Designing a minibinder against Fas apoptotic inhibitory molecule 1

The target is Fas apoptotic inhibitory molecule 1, and the site is a patch of its strands and the adjoining loops.

Target sequence: MTDLVAVWDVALSDGVHRIEFEHGTTSGKRVVYVDGKEEIRKEWMFKLVGKETFCVGAAKTKATINIDAVSGFAYEYTLEINGKSLKKYMENRSKTTSTWVLHLDGEDLRVVLEKDTMDVWCNGKKMETAGEFVDDGTETHFSVGNHDCYIKAVSSGKRREGIIHTLIVDNREIPEILE

Starting binder: SKSWLQKVIEQLIEILKRKGLSEEEAKEAIKKQSKFLRIVFFEAYENSDGDDFSINLNFPYKGKIIQVEIRIN

This is the structural model for those sequences.
């Protein structure tokens, strides 16, 4: 018999992570798993409500599970990422990152650009990058194995359309995905 | 013809040269600040509503701050 009360799948720059939460409504037991690994275990808690804070992923992103009483014997479980509700975090992420998925050398790659830092992640690893100003924009260069990769940033020419980010791998353009 | 970004970079180089850097030193300093500058330049461009815009920034160089104003017409 399990006390599993919540499961969340969270897209971060280093990967998609599964968070599992167990809560004992009699004992106050709290267990947090991240990608199947136990991060928190408290076998007994005097208070049946509260917060649990832990790190997720290679960037040690802060996550907080809130335990709130709803009515009588029912509880509500919510997740915050970096101090924001999961909904607000995902909305902000859609504006501040670009994600590409491609198949290269028999492997699937997930490439993420964090626009506020210009950091590039590839399959959970923050890449060493070199920035360059070019005639119509900028390029952020990195390597994956023996492949030359860069993300080109150019203005769309219109304010509402913003900056266009394009991943180029061995002179081929890779279409961006929405997560 | 020159892109808006080329115009911005050329003005920045000239400002740094007026502050005593050689052209080579200015280019190297700009390269060192590329992450910061790319964020600032694109934000300014995206917030503009026409052909004209300006960029005001504090350029760090050798422990000092060089105040920079760039205008694109």
């Amino acid at each position: 018999m399990t006390d599993l009360v919540a499961v969340w799948d969270v897209a971060l720059s280093d990967g998609v992570h599964r968070i599992e939460f167990e809560h004992g409504t009699t004992s106050g037991k709290r267990v947090v798993y991240v990608d199947g690994k136990e991060e928190i275990r408290k076998e007994w808690m005097f208070k049946l409500v509260g917060k649990e804070t832990f790190c997720v992923g290679a960037a040690k992103t802060k996550a907080t599970i809130n335990i709130d009483a709803v009515s009588g014997f029912a509880y509500e479980y919510t997740l915050e990422i970096n101090g924001k509700s999961l909904k607000k975090y995902m909305e902000n992420r859609s504006k501040t990152t670009s994600t590409w998925v491609l198949h290269l050398d028999g492997e699937d790659l997930r490439v993420v650009l964090e626009k506020d830092t210009m950091d590039v992640w590839c399959n959970g690893k923050k890449m060493e990058t070199a920035g360059e100003f070019v005639d119509d924009g900028t390029e952020t260069h990195f390597s994956v194995g023996n492949h030359d990769c860069y993300i080109k940033a150019v203005s769309s020419g219109k304010r509402r359309e913003g900056i266009i980010h394009t991943l180029i791998v061995d002179n081929r353009e890779i279409p961006e995905i929405l997560e | 013809s020159k892109s808006w970004l080329q115009k911005v970079i050329e003005q920045l180089i000239e400002i740094l040269k007026r502050k005593g850097l050689s052209e080579e030193e200015a280019k190297e300093a700009i390269k060192k600040q590329s992450k910061f500058l790319r964020i600032v330049f694109f934000e300014a461009y995206e917030n503009s509503d026409g052909d004209d815009f300006s960029i005001n920034l504090n350029f760090p160089y050798k422990g000092k701050i060089i105040q920079v104003e760039i205008r694109i017409n």

The site takes in target Asp116 to Asp119, Gly131 to Thr138, Ala153, Ser155 and Arg159 to Ile163. The binder has 73 residues, so any higher number belongs to the target. All structures and binding effects here are computed, and none has been tested experimentally. Each mutant is built on and compared with the best design so far, called the reference.

1. S34V/S48A. Ser34, in binder helix 2, rests on target Phe133, while Ser48, in a loop, has no lasting contact. The mutant is likely a better binder and becomes the reference. Val34 spans Gly131, Glu132 and Phe133, and the Ala48 backbone hydrogen-bonds to Arg159. Either the wider coverage or the loop contact could be responsible.

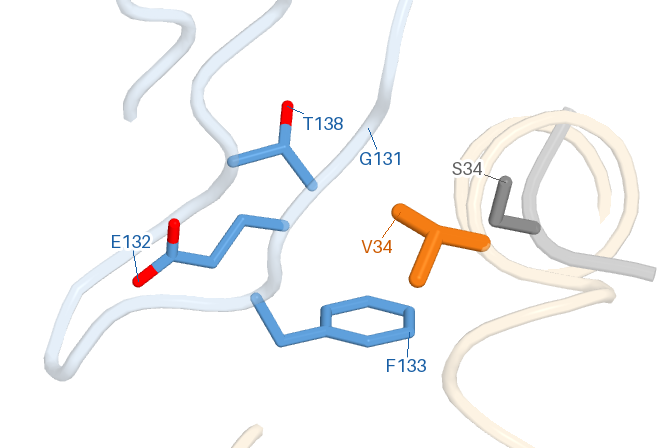
S34V by target Gly131, Glu132 and Phe133, with the old side chain gray, the new one orange and target residues blue. Throughout, dashed lines are the polar contacts of just the one model drawn; some don't hold up in repeat predictions, and the text doesn't count them.

2. S3T. Ser3, ahead of helix 1, hydrogen-bonds to the backbone of target Asp135. Modelled in the complex, the mutant seems no different as a binder, so the reference stays. Threonine also has a hydroxyl and makes the same bond.

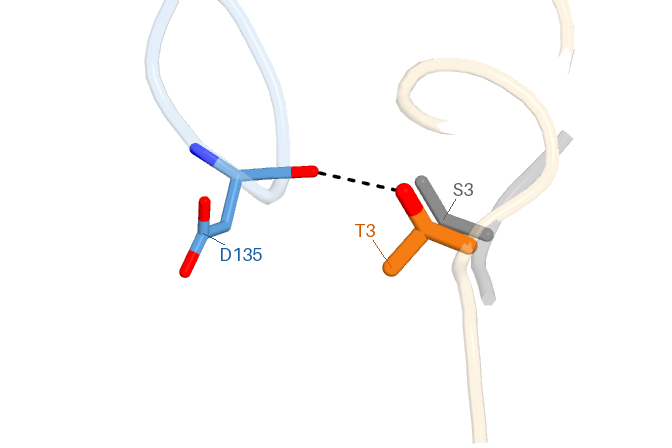
S3T beside target Asp135.

3. I9L/G50T. Ile9, in helix 1, touches target Phe133, and the backbone of loop residue Gly50 bonds to Arg159. Predicted binding is better, and both swaps are kept. Both contacts persist, and binder Asp51 gains a salt bridge to Arg159 as Ala48 loses its bond. That charge pairing may help, but neither swap is tested alone.

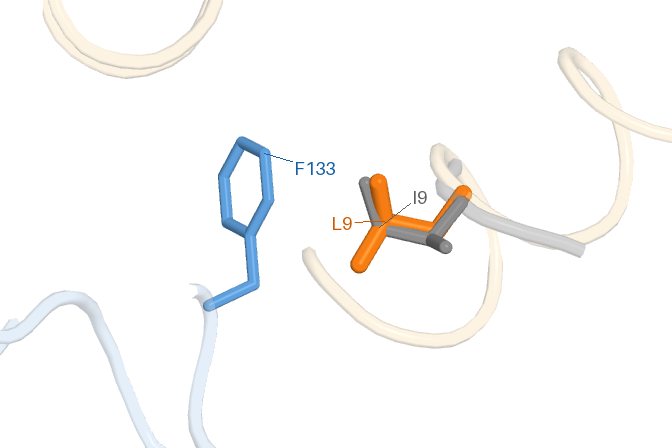
I9L beside target Phe133.

4. K35V/R38Y. Both helix 2 residues lean on target Met118. Lys35 also salt-bridges to Asp119, while Arg38 touches Thr138 and hydrogen-bonds to His165. The predicted consequence is greatly weakened binding, so the pair is dropped. Tyr38 reaches Phe133, Ala153 and Ile163, but both polar links vanish and binder Ile39 leaves Thr117 and Met118. Lost charge pairing or a bulky ring prying the helix away could explain it.

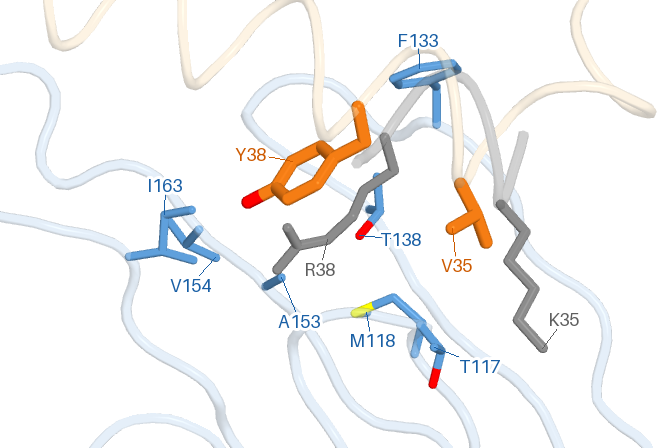
K35V/R38Y with target Thr117, Met118, Phe133 and Thr138.

5. L9H/F42S. Leu9 sits against target Phe133, and Phe42, in helix 2, covers Ala153 and Ile163. This is likely a poorer binder and is set aside. Ser42 only grazes Ile163, and the binder shifts, taking Leu5 and Phe41 off Phe133, although His9 stays there. Polar side chains probably suit these greasy surfaces poorly.

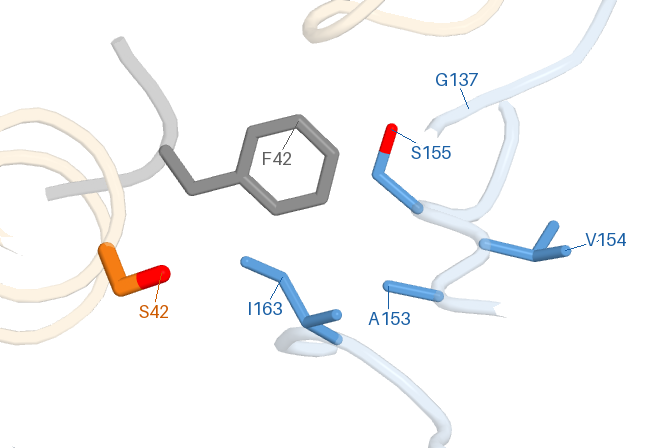
F42S near target Ala153 and Ile163.

6. I30A/F42K. Ile30, in helix 2, touches target Phe133, and Phe42 lies over Ala153 and Ile163. The modelled mutant seems a far weaker binder and is discarded. No reliable docking arrangement emerges. Shrinking one hydrophobic residue and charging another plausibly undermines both patches.

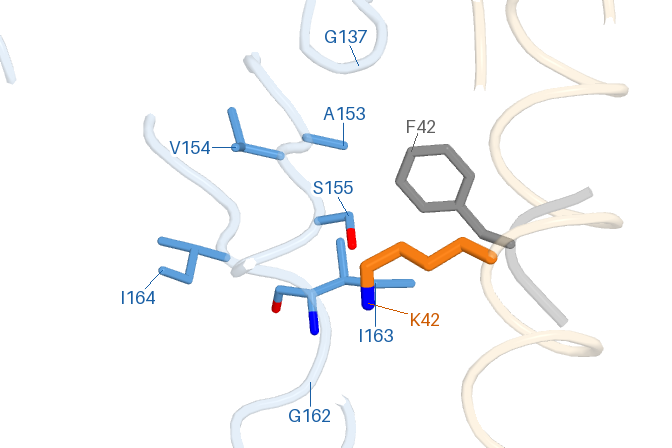
F42K, overlaid on the earlier pose, near target Ala153 and Ile163.

7. R38A. Arg38 contacts target Met118 and Thr138 and bonds to His165. Expected binding is better than the reference's, and the swap is adopted. Ala38 merely brushes Phe133 and Thr138, while binder Phe42 gains Thr138. A small residue probably lets the helix settle, which seems worth more than arginine's hydrogen bond.

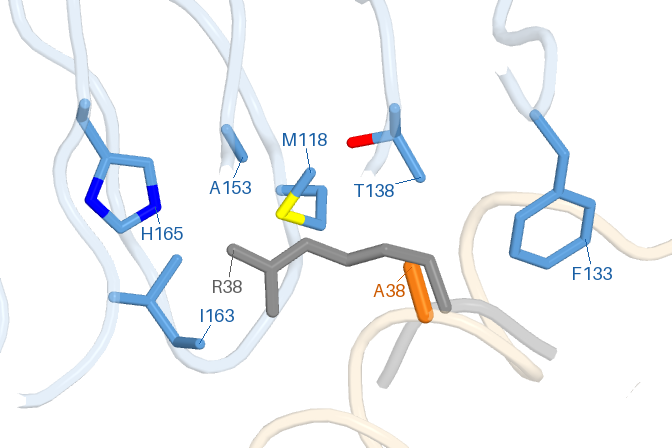
R38A among target Met118, Phe133, Thr138 and His165.

8. L5V. Leu5, in helix 1, meets target Phe133, Asp136 and Gly137. The computed consequence is preserved binding, and the reference is unchanged. Val5 reaches only Asp136, so leucine's extra reach appears dispensable.

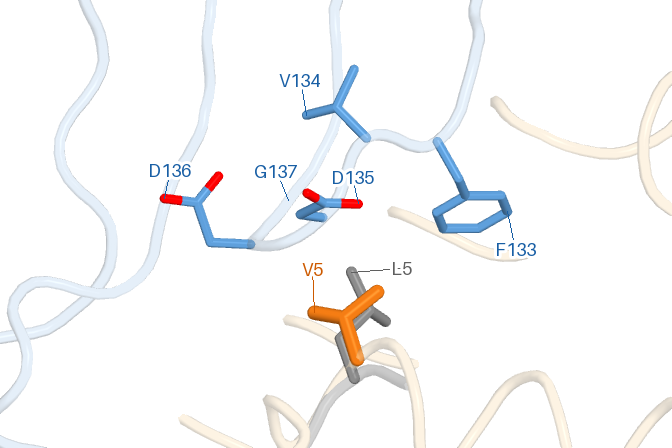
L5V with target Phe133, Asp136 and Gly137.

9. S3T, on the current reference. Ser3 still bonds to the backbone of target Asp135. The mutant is likely on par and is not kept. Thr3 again holds the bond, and its methyl group apparently adds nothing.

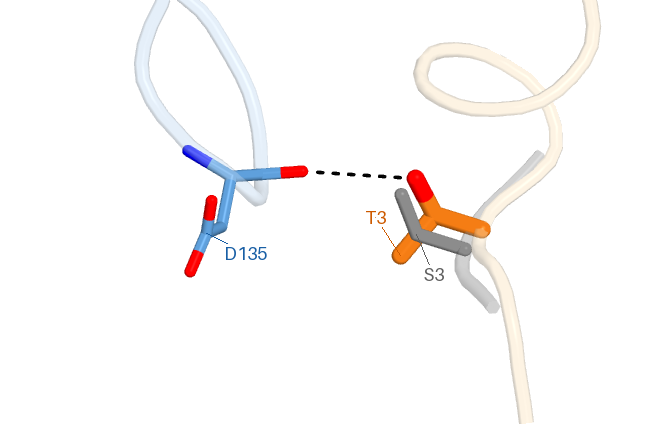
S3T next to target Asp135.

10. V34Q/L37M. In helix 2, Val34 lies along target Gly131 to Phe133, and Leu37 touches Phe133. The modelled mutant seems to bind about as well, so the reference stands. Gln34 and Met37 cover the same residues, suggesting some freedom of side chain here, even a polar one at 34.

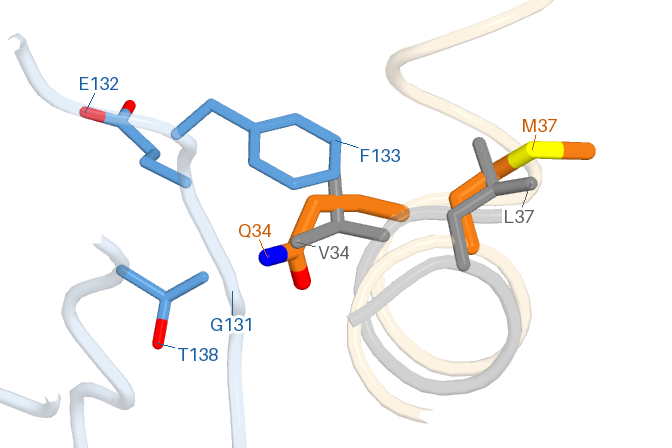
V34Q/L37M along target Gly131, Glu132 and Phe133.

11. L5K. Leu5 nestles against target Phe133, Asp136 and Gly137. Predicted binding is far worse, and the swap is rejected. Lys5 moves to Asp135, making a backbone hydrogen bond but no salt bridge. Binder Trp4 takes over Phe133 and Gly137, and Ser3 and Glu46 lose their bonds to the target backbone. Since valine is tolerated, the long, charged side chain is the probable cause.

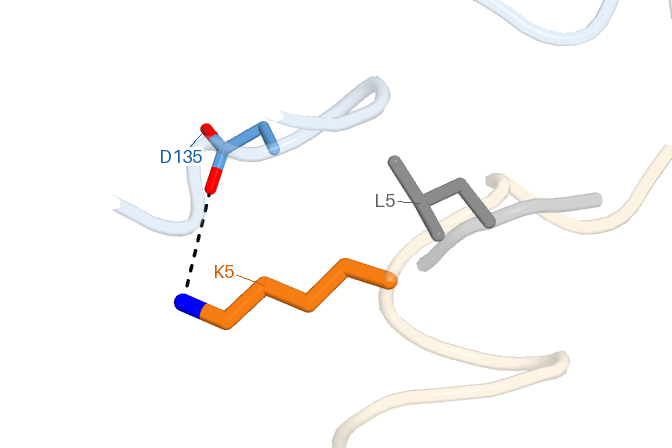
L5K by target Asp135, with the old binder overlaid on the new pose.

12. L9N/A38L. Leu9 contacts target Phe133, and Ala38 skims Phe133 and Thr138. The expected consequence is much weaker binding, so neither swap stays. Asn9 keeps Phe133 and Leu38 meets Met118, but the binder repositions, and Leu5 and Phe41 come off Phe133. Polarity at 9, crowding at 38 or both may be to blame.

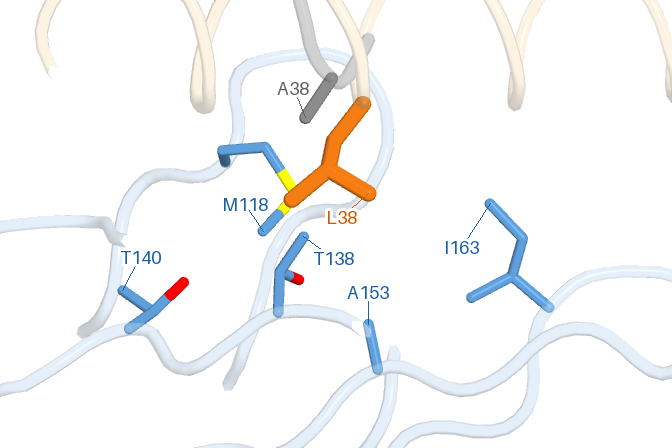
A38L near target Met118 and Thr138.

13. E46M/D49Q. Glu46, in helix 2, touches target Gly162 and Ile163 and bonds to the Ile163 backbone. Loop residue Asp49 just reaches Arg159 and Arg160. The mutant is likely a far poorer binder and is dropped. The model cannot place it with confidence. Methionine cannot stand in for that carboxylate, and losing negative charge beside the target's arginines may hurt too.

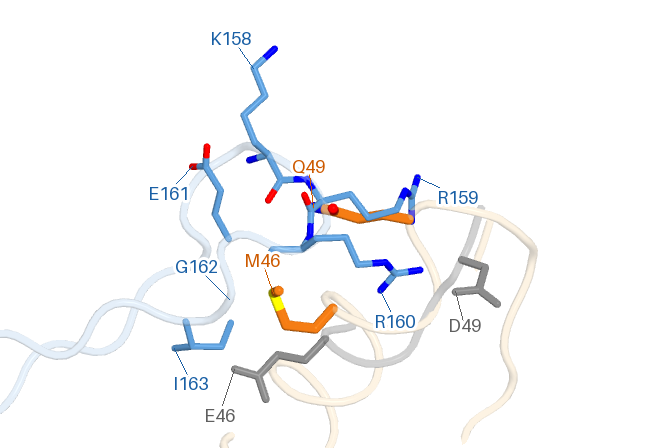
E46M/D49Q, overlaid on the earlier pose, by target Arg159, Arg160, Gly162 and Ile163.

14. I39V. Ile39, in helix 2, lies against target Asp116, Thr117 and Met118. The modelled mutant seems a stronger binder and becomes the reference. Val39 keeps those partners, and binder Ala38 now reaches Met118. Trimming one carbon may allow a closer fit.

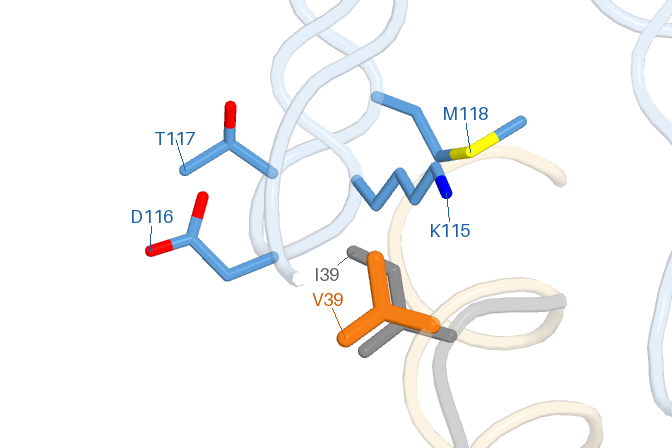
I39V against target Asp116, Thr117 and Met118.

15. L5V/Q33N. Leu5 touches target Phe133, Asp136 and Gly137, while Gln33, in helix 2, has no persistent contact. Computed binding is better, and both swaps carry forward. Val5 touches only Asp136, binder Ser3 moves its bond from Asp135 to Asp136, and Tyr45 gains Gly162. Asn33 stays off the target, and L5V alone was neutral on an earlier reference, so the contacts don't clearly explain the gain.

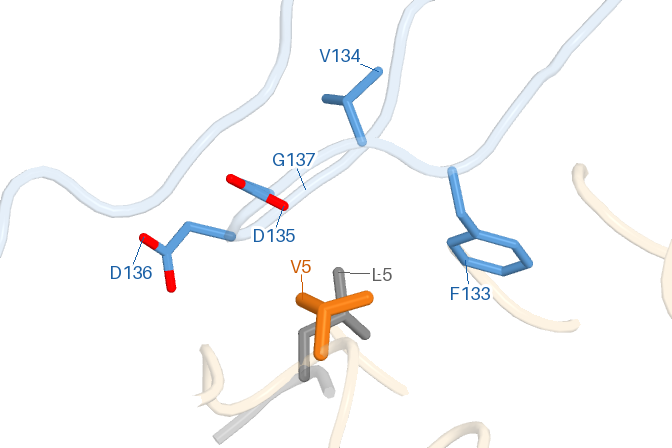
L5V beside target Phe133 to Gly137.

16. L9Y/F42D. Leu9 rests on target Phe133, and Phe42 spans Gly137, Thr138, Ala153 and Ile163. The predicted consequence is sharply weakened binding, and the reference stays. No dependable complex forms in the model. A carboxylate on that largely nonpolar patch is presumably costly, though Tyr9 may also be too big.

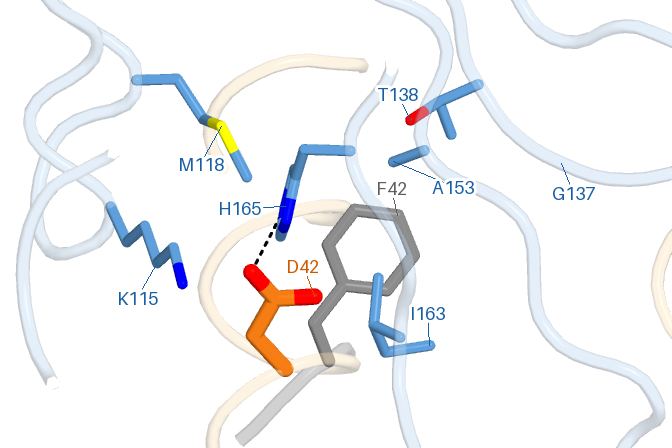
F42D with target Gly137, Thr138, Ala153 and Ile163.

17. V39I/F41V. Val39 touches target Asp116 and Thr117, and Phe41, also in helix 2, meets Phe133. This is likely a much poorer binder and is not kept. Ile39 sits on Thr117 and Met118, while Val41 loses steady contact. Undoing the favorable I39V and removing a ring from Phe133 probably both contribute.

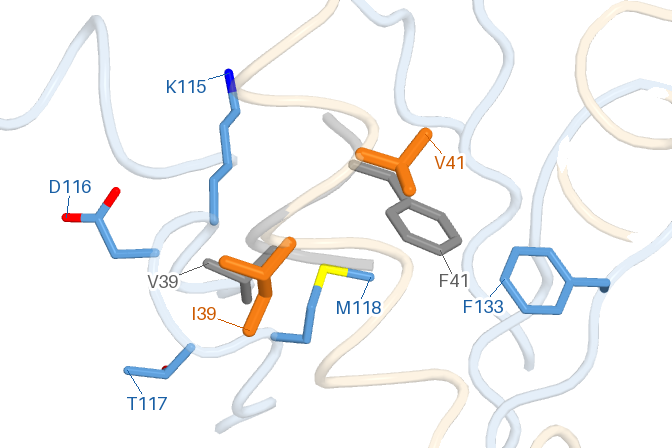
V39I/F41V with target Asp116, Thr117, Met118 and Phe133.

The best design overall is mutant 15, carrying L5V/I9L/Q33N/S34V/R38A/I39V/S48A/G50T. It is predicted to bind far better than the start, with a confidently modelled interface.

Final binder: SKSWVQKVLEQLIEILKRKGLSEEEAKEAIKKNVKFLAVVFFEAYENADTDDFSINLNFPYKGKIIQVEIRIN

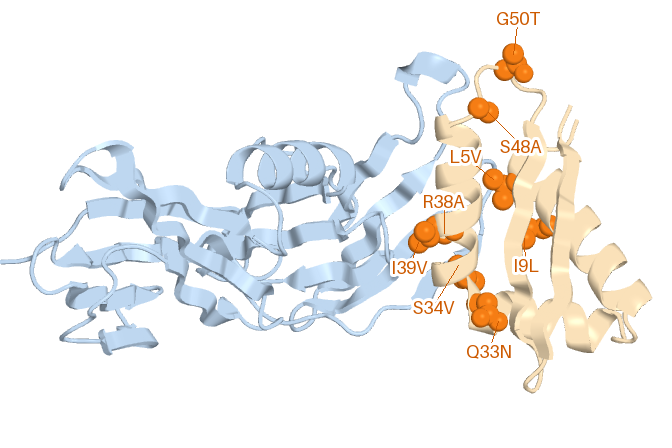
The final complex, with the target pale blue, the binder pale orange and changed side chains as orange spheres.

The predictions favor a hydrophobic cluster around target Phe133, supplied by binder Leu9, Ile30, Val34, Leu37 and Phe41, with some latitude at 34 and 37. They also favor Phe42 over target Ala153 and Ile163. Near target Thr117 and Met118, smaller side chains do better, with alanine at 38 and valine at 39.

The preferred design rims this core with polar contacts: a hydroxyl at binder position 3 for the Asp135/Asp136 backbone, Lys35 for Asp119, Glu46 for the Ile163 backbone, and Asp51 plus nearby backbone groups for Arg159.

The models argue most directly against lysine at 5 and arginine at 38. On the weaker evidence of paired swaps, they also disfavor polar residues at 9 or 42, other bulky residues at 38, shrinking Ile30 or Phe41, and removing the charges at 35, 46 and 49.